The starting design was a 66-residue helical minibinder set against a solute-binding protein family 3/N-terminal domain-containing protein from Rhodospirillales.

Target sequence: MMRVFIRGLFLLAMAWGGGGTAAAETVRVGGYPFPPFVEADGSGLARDLIDTLNKAQSDYVFTFVPVAARRRYGDLAEGRFDVMFFESPEWEWAEKGLPVDFTAIYLRGGEVFVARAQPGRGQDYFAELKGKSLVGILGYHYGFADFDADPGRLARDWNMKLVGSHSSSIDMVLAGRVDMAVVTDSYLWTYLGRTPEARRALLVSERLDQVYRHRALVRRGGPIAVATLDELLRRLDKDGTLPALWKRAGIVR

Starting binder sequence: MKRDLTEDEFYDYAYDLYDELEDNKITLDELIERLRAYLASYPNGEAFSDLFDDFDKLFDQFDEYR

Structure prediction before any mutation:
């Protein structure tokens, strides 16, 4: 049944009679599982940011399109989405040769290492990764490997396995199946807040594998120009809207 | 007849399927069915059920890849 599409049709119908006003442009925001930004169920901070943007202006209607992390490049090239939030130029975009631009940084974060806590184990445990087993997420890029995401190279060069979720990564560490997981720091803070037993059983690195410098990726030739989106994000940051959103999500302290 | 599947072999096979999905050579349904059949062909395939479920769940929301 095609009743779910009626919302887009109503937007076109509403704009049809407007003299001197264009129909609101639909902007498709791609998001791959990247908690807390995009949860596996399609919820998350990216959806909250979409809602915020839709409330703050009427020239665009931002919508969410689920994307697999490894498919983000092909899906952009095929025009399946126009924008991706919480993205970085460091994550293979230049190497793919795709026609994209990036906004300024609007949020920072990072990835940390997580191991089982043991008597006498401290931060020096994280100084040397060679000789230890690692687990991370299929399709993520890792700073220790010069932002490589290739499963074969990560396995061969770094003894790294790739799974589908941070919770699976952490479970593997807790079970003693791997030495360390690489985990998004904002996910980890929320997870440990809800899971006191894991908080006591895990050692979290002070070392970052990378600093996230979150930008919005914008497809050239799409419905919104990068300068337009950049200005909108900058205004919402300046007026306190984005800081309040980050705080409510528990991303920033 | 067959020996037990190793974790490295499971991940190698899964990663090859994901490469094919990324290249649009197979659908998500084909990937899931091939991975399920691969595990079923080994005496210890059930030991990988949690890993399989983790990957299956990863793609649950991607109807357009099916």
């Amino acid at each position: 049944m095609m009743r779910v599409f009626i919302r887009g049709l109503f937007l076109l119908a509403m704009a049809w009679g407007g003299g001197g006003t264009a129909a609101a442009e639909t902007v498709r925001v791609g998001g791959y599982p990247f908690p807390p930004f995009v949860e596996a169920d399609g919820s998350g901070l990216a959806r909250d940011l979409i809602d915020t943007l839709n409330k703050a202006q009427s020239d665009y209607v931002f919508t969410f399109v689920p994307v697999a992390a490894r498919r983000r490049y092909g899906d952009l090239a095929e025009g399946r989405f126009d924008v991706m939030f919480f993205e970085s130029p460091e994550w293979e975009w230049a190497e793919k040769g795709l026609p994209v631009d990036f906004t300024a940084i609007y949020l920072r974060g990072g990835e940390v290492f997580v191991a089982r806590a043991q008597p006498g184990r401290g931060q020096d445990y994280f100084a040397e990764l060679k000789g230890k087993s690692l687990v991370g997420i299929l399709g993520y890029h890792y700073g220790f490997a010069d932002f490589d995401a290739d499963p074969g190279r990560l396995a061969r060069d770094w003894n790294m396995k790739l799974v589908g979720s941070h919770s699976s990564s952490i479970d593997m560490v807790l079970a003693g199946r791997v030495d360390m997981a690489v985990v998004t720091d904002s996910y980890l803070w929320t997870y440990l807040g809800r899971t006191p037993e894991a908080r006591r059983a895990l050692l979290v690195s002070e070392r970052l594998d990378q600093v996230y410098r979150h930008r919005a990726l914008v497809r050239r030739g799409g419905p919104i120009a990068v300068a337009t989106l950049d200005e909108l994000l900058r205004r919402l940051d300046k007026d306190g809207t984005l800081p309040a959103l980050w705080k409510r999500a528990g991303i920033v302290r | 007849m067959k020996r037990d599947l190793t974790e490295d072999e499971f991940y190698d096979y899964a990663y090859d399927l994901y490469d094919e999905l990324e290249d649009n050579k197979i659908t998500l349904d084909e990937l899931i069915e091939r991975l399920r059949a691969y595990l079923a062909s080994y005496p210890n395939g059930e030991a990988f059920s949690d890993l399989f479920d983790d990957f299956d769940k990863l793609f649950d929301q991607f109807d357009e890849y099916r």

The binder's first helix ran from the target's K161 and R177 to its helical arginines, R70 and R71. The third helix lay against target residues V163 to S168, and the loop that followed covered P33 and P66 to A68. All structures were computed, and the effect of each swap on affinity was inferred from those predictions rather than measured.

The first candidate, E22->H in the binder's first helix, was expected to reduce affinity. The glutamate had rested against the target's R70 and formed a salt bridge with it. Histidine is mostly neutral and would be a poorer partner for arginine, but the variant could not be placed reliably, so its contacts were unknown. The starting design remained the parent.

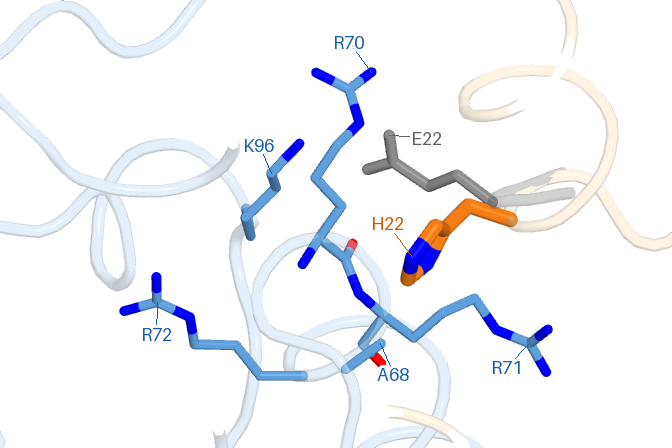
E22->H is overlaid on the parent's pose near target R70 and R71, with the old side chain in gray, the new one in orange and target residues in blue. Each close-up shows one of several predicted models, with close polar atoms joined by dashes; the text follows the consensus of the predictions, so the two can differ.

Y11->F, also in the first helix, gave a large predicted gain. Both rings lay against the target's K161 and V163, so the direct contacts did not explain the difference. Tyrosine's hydroxyl had no hydrogen bond to the target, and removing it may have suited this largely nonpolar patch. Elsewhere, the binder's E22 and E64 gained salt bridges with target R71, while a few contacts lapsed, including the hydrogen bond from binder Q61 to the backbone of target A40. This candidate became the parent.

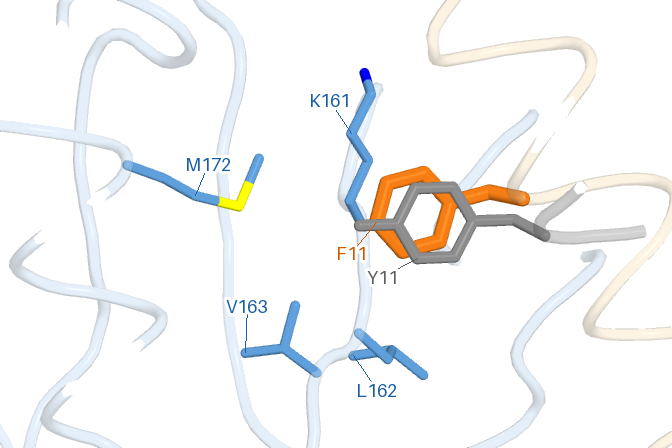
Y11->F is shown beside target K161, L162, V163 and M172.

With E22->L, affinity was expected to fall sharply. In the new parent, the glutamate touched both target arginines and paired with R71. Leucine offers similar bulk without the charge, which suggested that filling the space was insufficient, although no dependable pose emerged to show this. The swap was dropped.

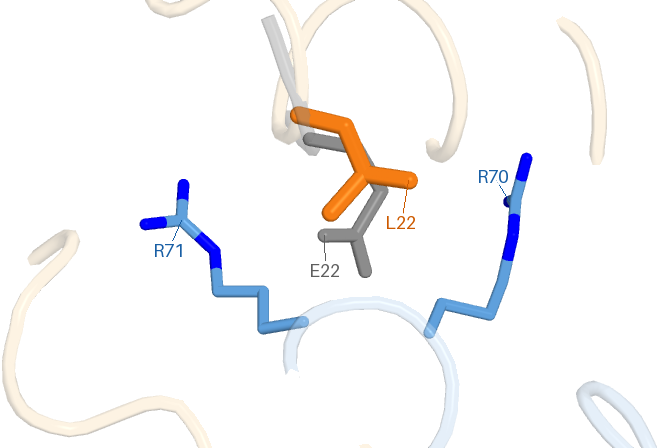
E22->L is overlaid on the parent's pose beside target R70 and R71.

D54->N, in the third helix, brought a large predicted loss. The aspartate had nestled against the target's G164, hydrogen bonding to its backbone and to S165 and S168. A carboxylate can accept hydrogen bonds on both oxygens, whereas asparagine replaces one with a donor and removes the charge. That probably suited the site poorly, though the variant's placement was too uncertain to tell. The parent kept D54.

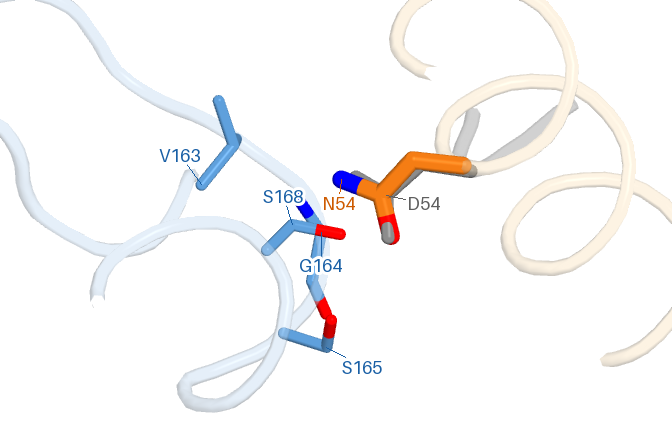
D54->N is overlaid on the parent's pose near target G164, S165 and S168.

The pair A47->D + F62->E was expected to reduce affinity greatly. Position 47, in the third helix, had no stable contact with the target before or after. F62, in the binder's closing loop, had spread across the target's P33, P66, V67 and A68, and glutamate reached only A68. The binder's L21, E22 and N24 also lost polar bonds to target R71. Replacing a ring with a charge on a nonpolar surface was the likelier cause, but this candidate could not separate the swaps. Neither was kept.

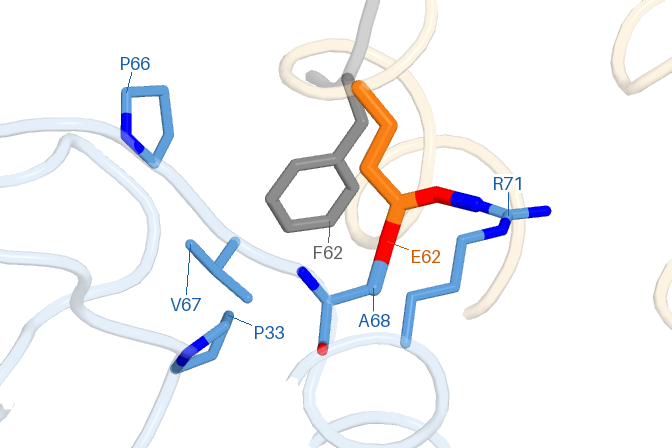
F62->E is shown against target P33, P66, V67, A68 and R71.

A large predicted loss followed E22->Q. Glutamine touched the target's R70 and hydrogen bonded to it, but no longer engaged R71, which also lost its bonds to the binder's E64 and L21 backbone. Since glutamine has nearly the shape of glutamate, the result pointed to the negative charge as the useful feature. The parent was unchanged.

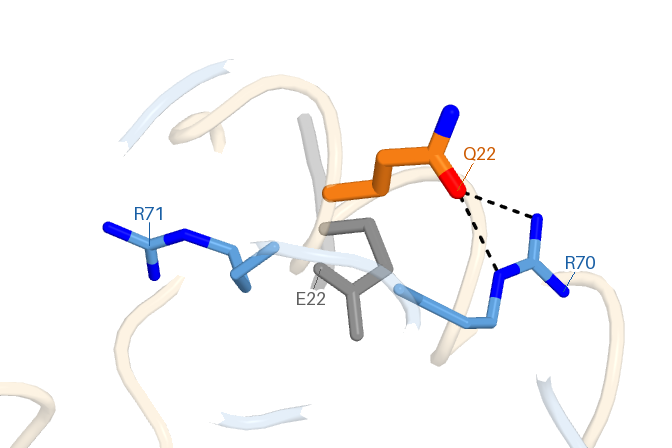
E22->Q is shown with target R70 and R71.

D54->Q + E64->G was likewise expected to cut affinity substantially. The longer, neutral glutamine still hydrogen bonded to the target's S165 and S168 but lost its hold on G164. In the closing loop, E64 had formed salt bridges with target R71 and R80, despite lying near the like-charged D75, and glycine only grazed R80. Both swaps removed a carboxylate from a favorable setting, so either could have contributed. Both were discarded.

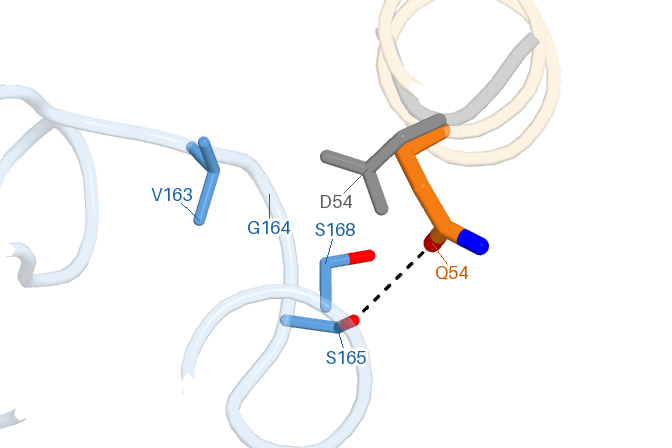
D54->Q is shown beside target V163, G164, S165 and S168.

On its own, F62->E produced a large predicted loss. Of the nonpolar target patch that the ring had covered, glutamate touched only P66. The binder shifted, and the hydrogen bond from its D54 to the backbone of target G164 was lost, as were the bonds from its L21 and E22 to R71. This swap was therefore sufficient for a large loss without A47->D, suggesting that the ring helped seat the whole binder. F62 stayed.

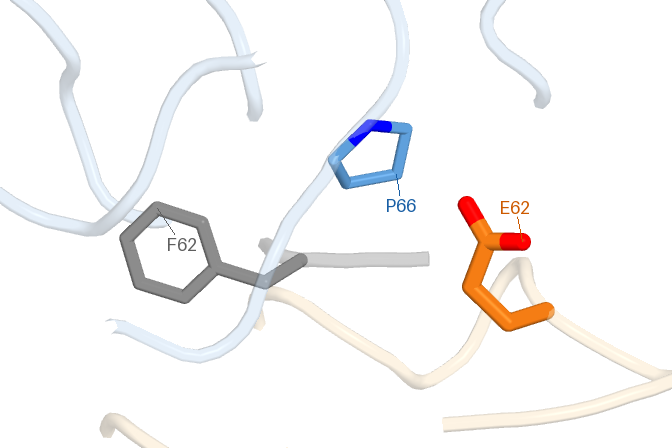
F62->E is shown near target P66, with the parent overlaid on the variant's pose.

The candidate E64->Y was expected to reduce affinity. Tyrosine found no lasting contact with the target, giving up the glutamate's salt bridges to R71 and R80, and the binder's E22 switched its pairing from R71 to R70. Any relief of repulsion from target D75 apparently failed to make up for this. The swap was not retained.

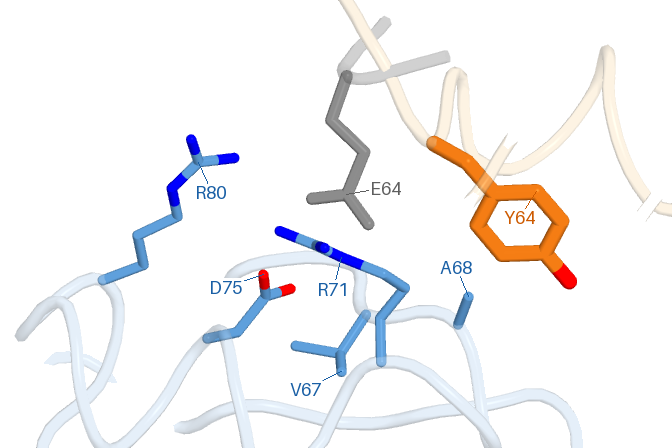
E64->Y is shown near target R71, D75 and R80.

E7->D + A40->D yielded a predicted gain. Early in the first helix, the shorter aspartate preserved the salt bridge with target R177 and also leaned against K161. Binder position 40, in the second helix, made no consistent target contact in either form. Nearby parts of the interface grew closer: the binder's F11 reached target M172, and its D54 added a hydrogen bond to the S165 backbone and closer contact with S168, although E64 lost its salt bridge to R71. The shorter acid may have let this end settle more snugly, but neither swap was tested alone. Both passed into the new parent.

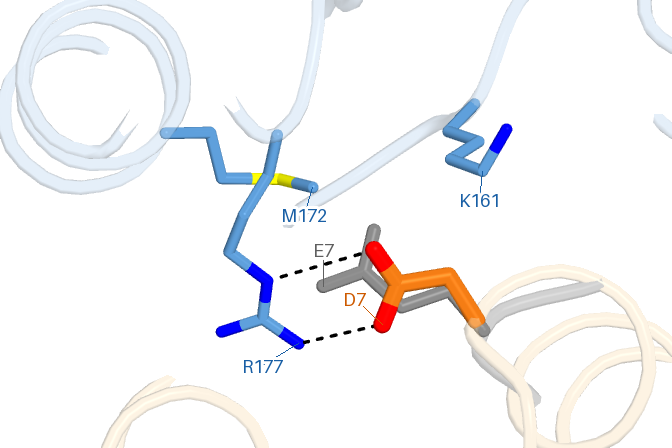
E7->D is shown with target K161, M172 and R177.

For E22->S, the predicted loss was large. Serine, small and uncharged, only brushed the target's R70 and R71, and the neighboring hydrogen bond from the binder's L21 backbone to R71 disappeared. A hydroxyl seemed no substitute for a carboxylate, and the parent kept its glutamate.

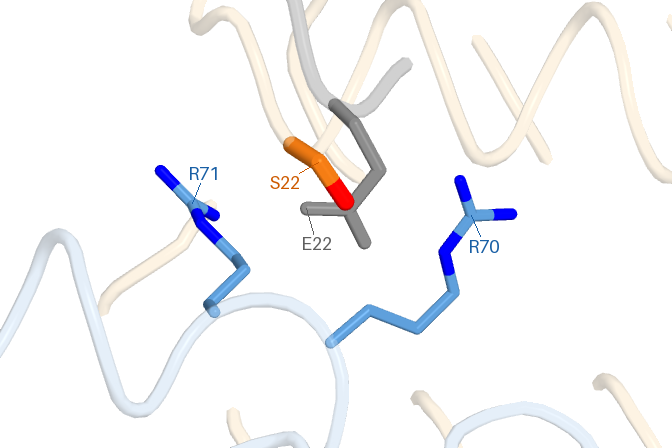
E22->S is shown beside target R70 and R71.

The adjacent first-helix swaps L21->F + E22->F were expected to lower affinity. F21 preserved the backbone hydrogen bond to target R71 and added contact with that residue. F22 lay against R70, R71 and L138 but could form no salt bridge. Aromatic rings can stack on arginine, which may have partly offset the missing charge, though the share of each swap was unresolved. The pair was set aside.

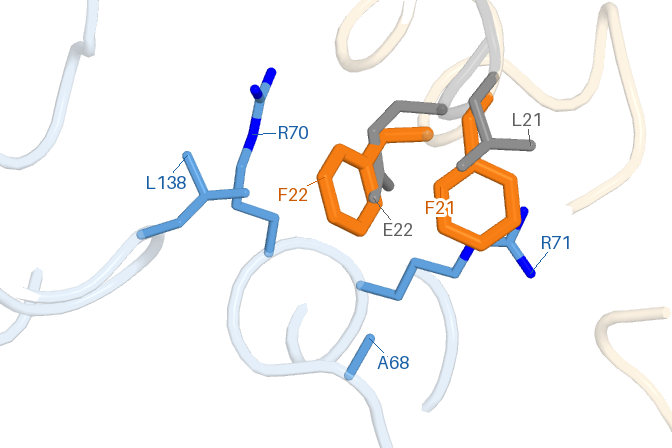
L21->F + E22->F is shown against target A68, R70, R71 and L138.

E22->D left predicted affinity essentially unchanged. Aspartate lacked the glutamate's close packing against the target arginines but formed salt bridges with both R70 and R71. Together with the other swaps here, this suggested that charge mattered more than length. With no clear advantage to the change, the parent retained E22.

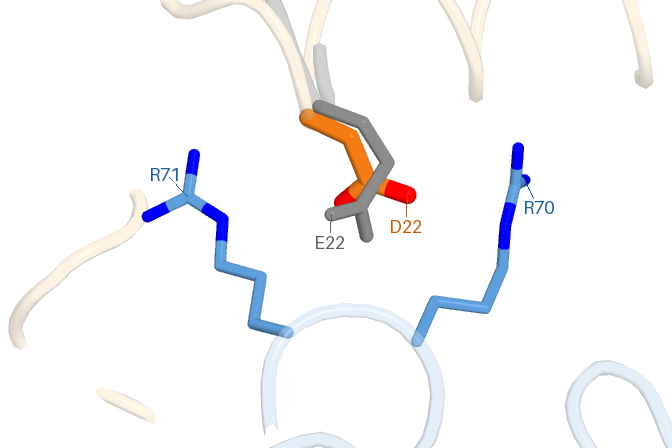
E22->D is shown with target R70 and R71.

F55->Y + Y65->A was expected to weaken binding considerably. In the third helix, Y55 maintained contact with target V163 and added a hydrogen bond to the L162 backbone. In the closing loop, Y65 had lain across target A68 and R71, whereas alanine merely skimmed P66 and R80. The binder's E22 also lost its grip on R71. Removing the loop's ring plausibly outweighed the new hydrogen bond, but a cost from the added hydroxyl could not be excluded. Neither swap was carried forward.

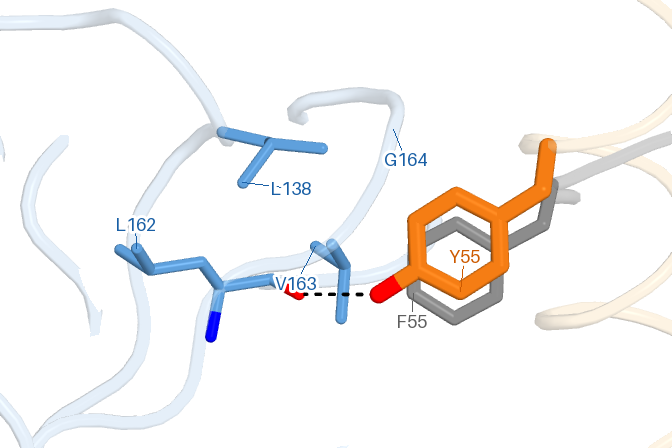
F55->Y is shown beside target L138, L162, V163 and G164.

D19->E + Q61->N resulted in a large predicted loss. In the first helix, D19 had formed a salt bridge with target R70, and the longer glutamate made no persistent contact despite having the same charge. The binder's E22 turned from R71 to R70. In the closing loop, Q61 had only lightly touched target P33 and A40, while asparagine hydrogen bonded to the A40 backbone. Disturbed pairing with the arginines was a plausible cause, though the swaps were not separated. The parent stood.

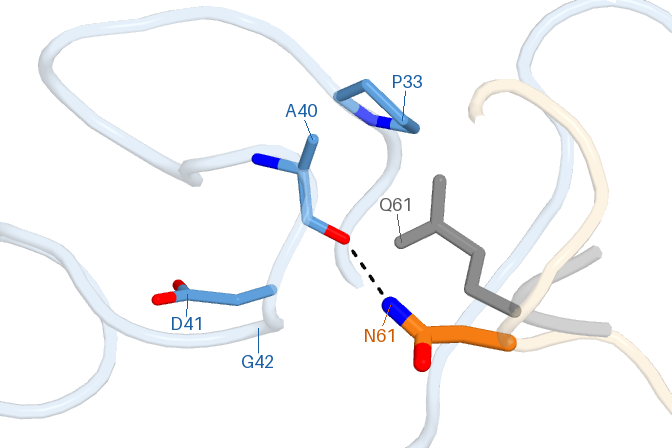
Q61->N is shown near target P33, A40, D41 and G42.

The best design overall carried E7->D + Y11->F + A40->D. Its interface was modelled with confidence, and it showed a large predicted gain in affinity over the starting design.

Final binder sequence: MKRDLTDDEFFDYAYDLYDELEDNKITLDELIERLRAYLDSYPNGEAFSDLFDDFDKLFDQFDEYR

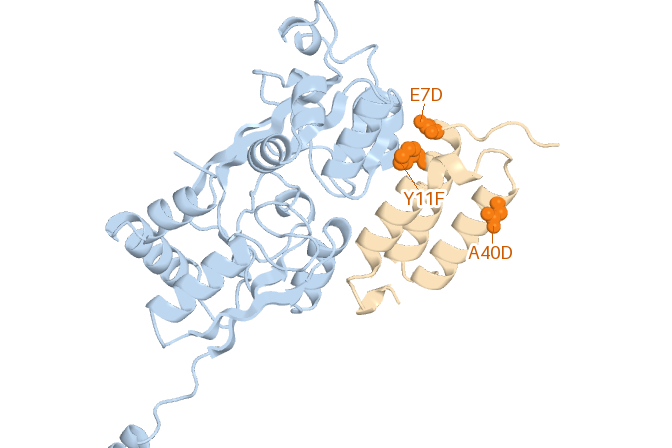
The final complex is shown with the target in pale blue, the binder in pale orange and the side chains that differ from the start as orange spheres.

For this target, the predictions favored nonpolar rings on the hydrophobic patches and carboxylates at the polar sites. Binder position 11 was better served by phenylalanine than tyrosine against target K161, V163 and M172, and F62 suited the surface formed by P33 and P66 to A68. Aspartate was favored at binder position 54, beside target G164, S165 and S168, and either acid served at position 22, facing R70 and R71. E64 was preferable to tyrosine near R71.

Evidence from paired swaps was less direct, but it supported D7 by target R177 together with the binder's D40, and keeping D19 by R70, F55 by V163 and Y65 over A68 and R71. The predictions argued most clearly against neutral replacements at binder positions 22 and 54, even similarly shaped amides, and against glutamate in place of the ring at position 62.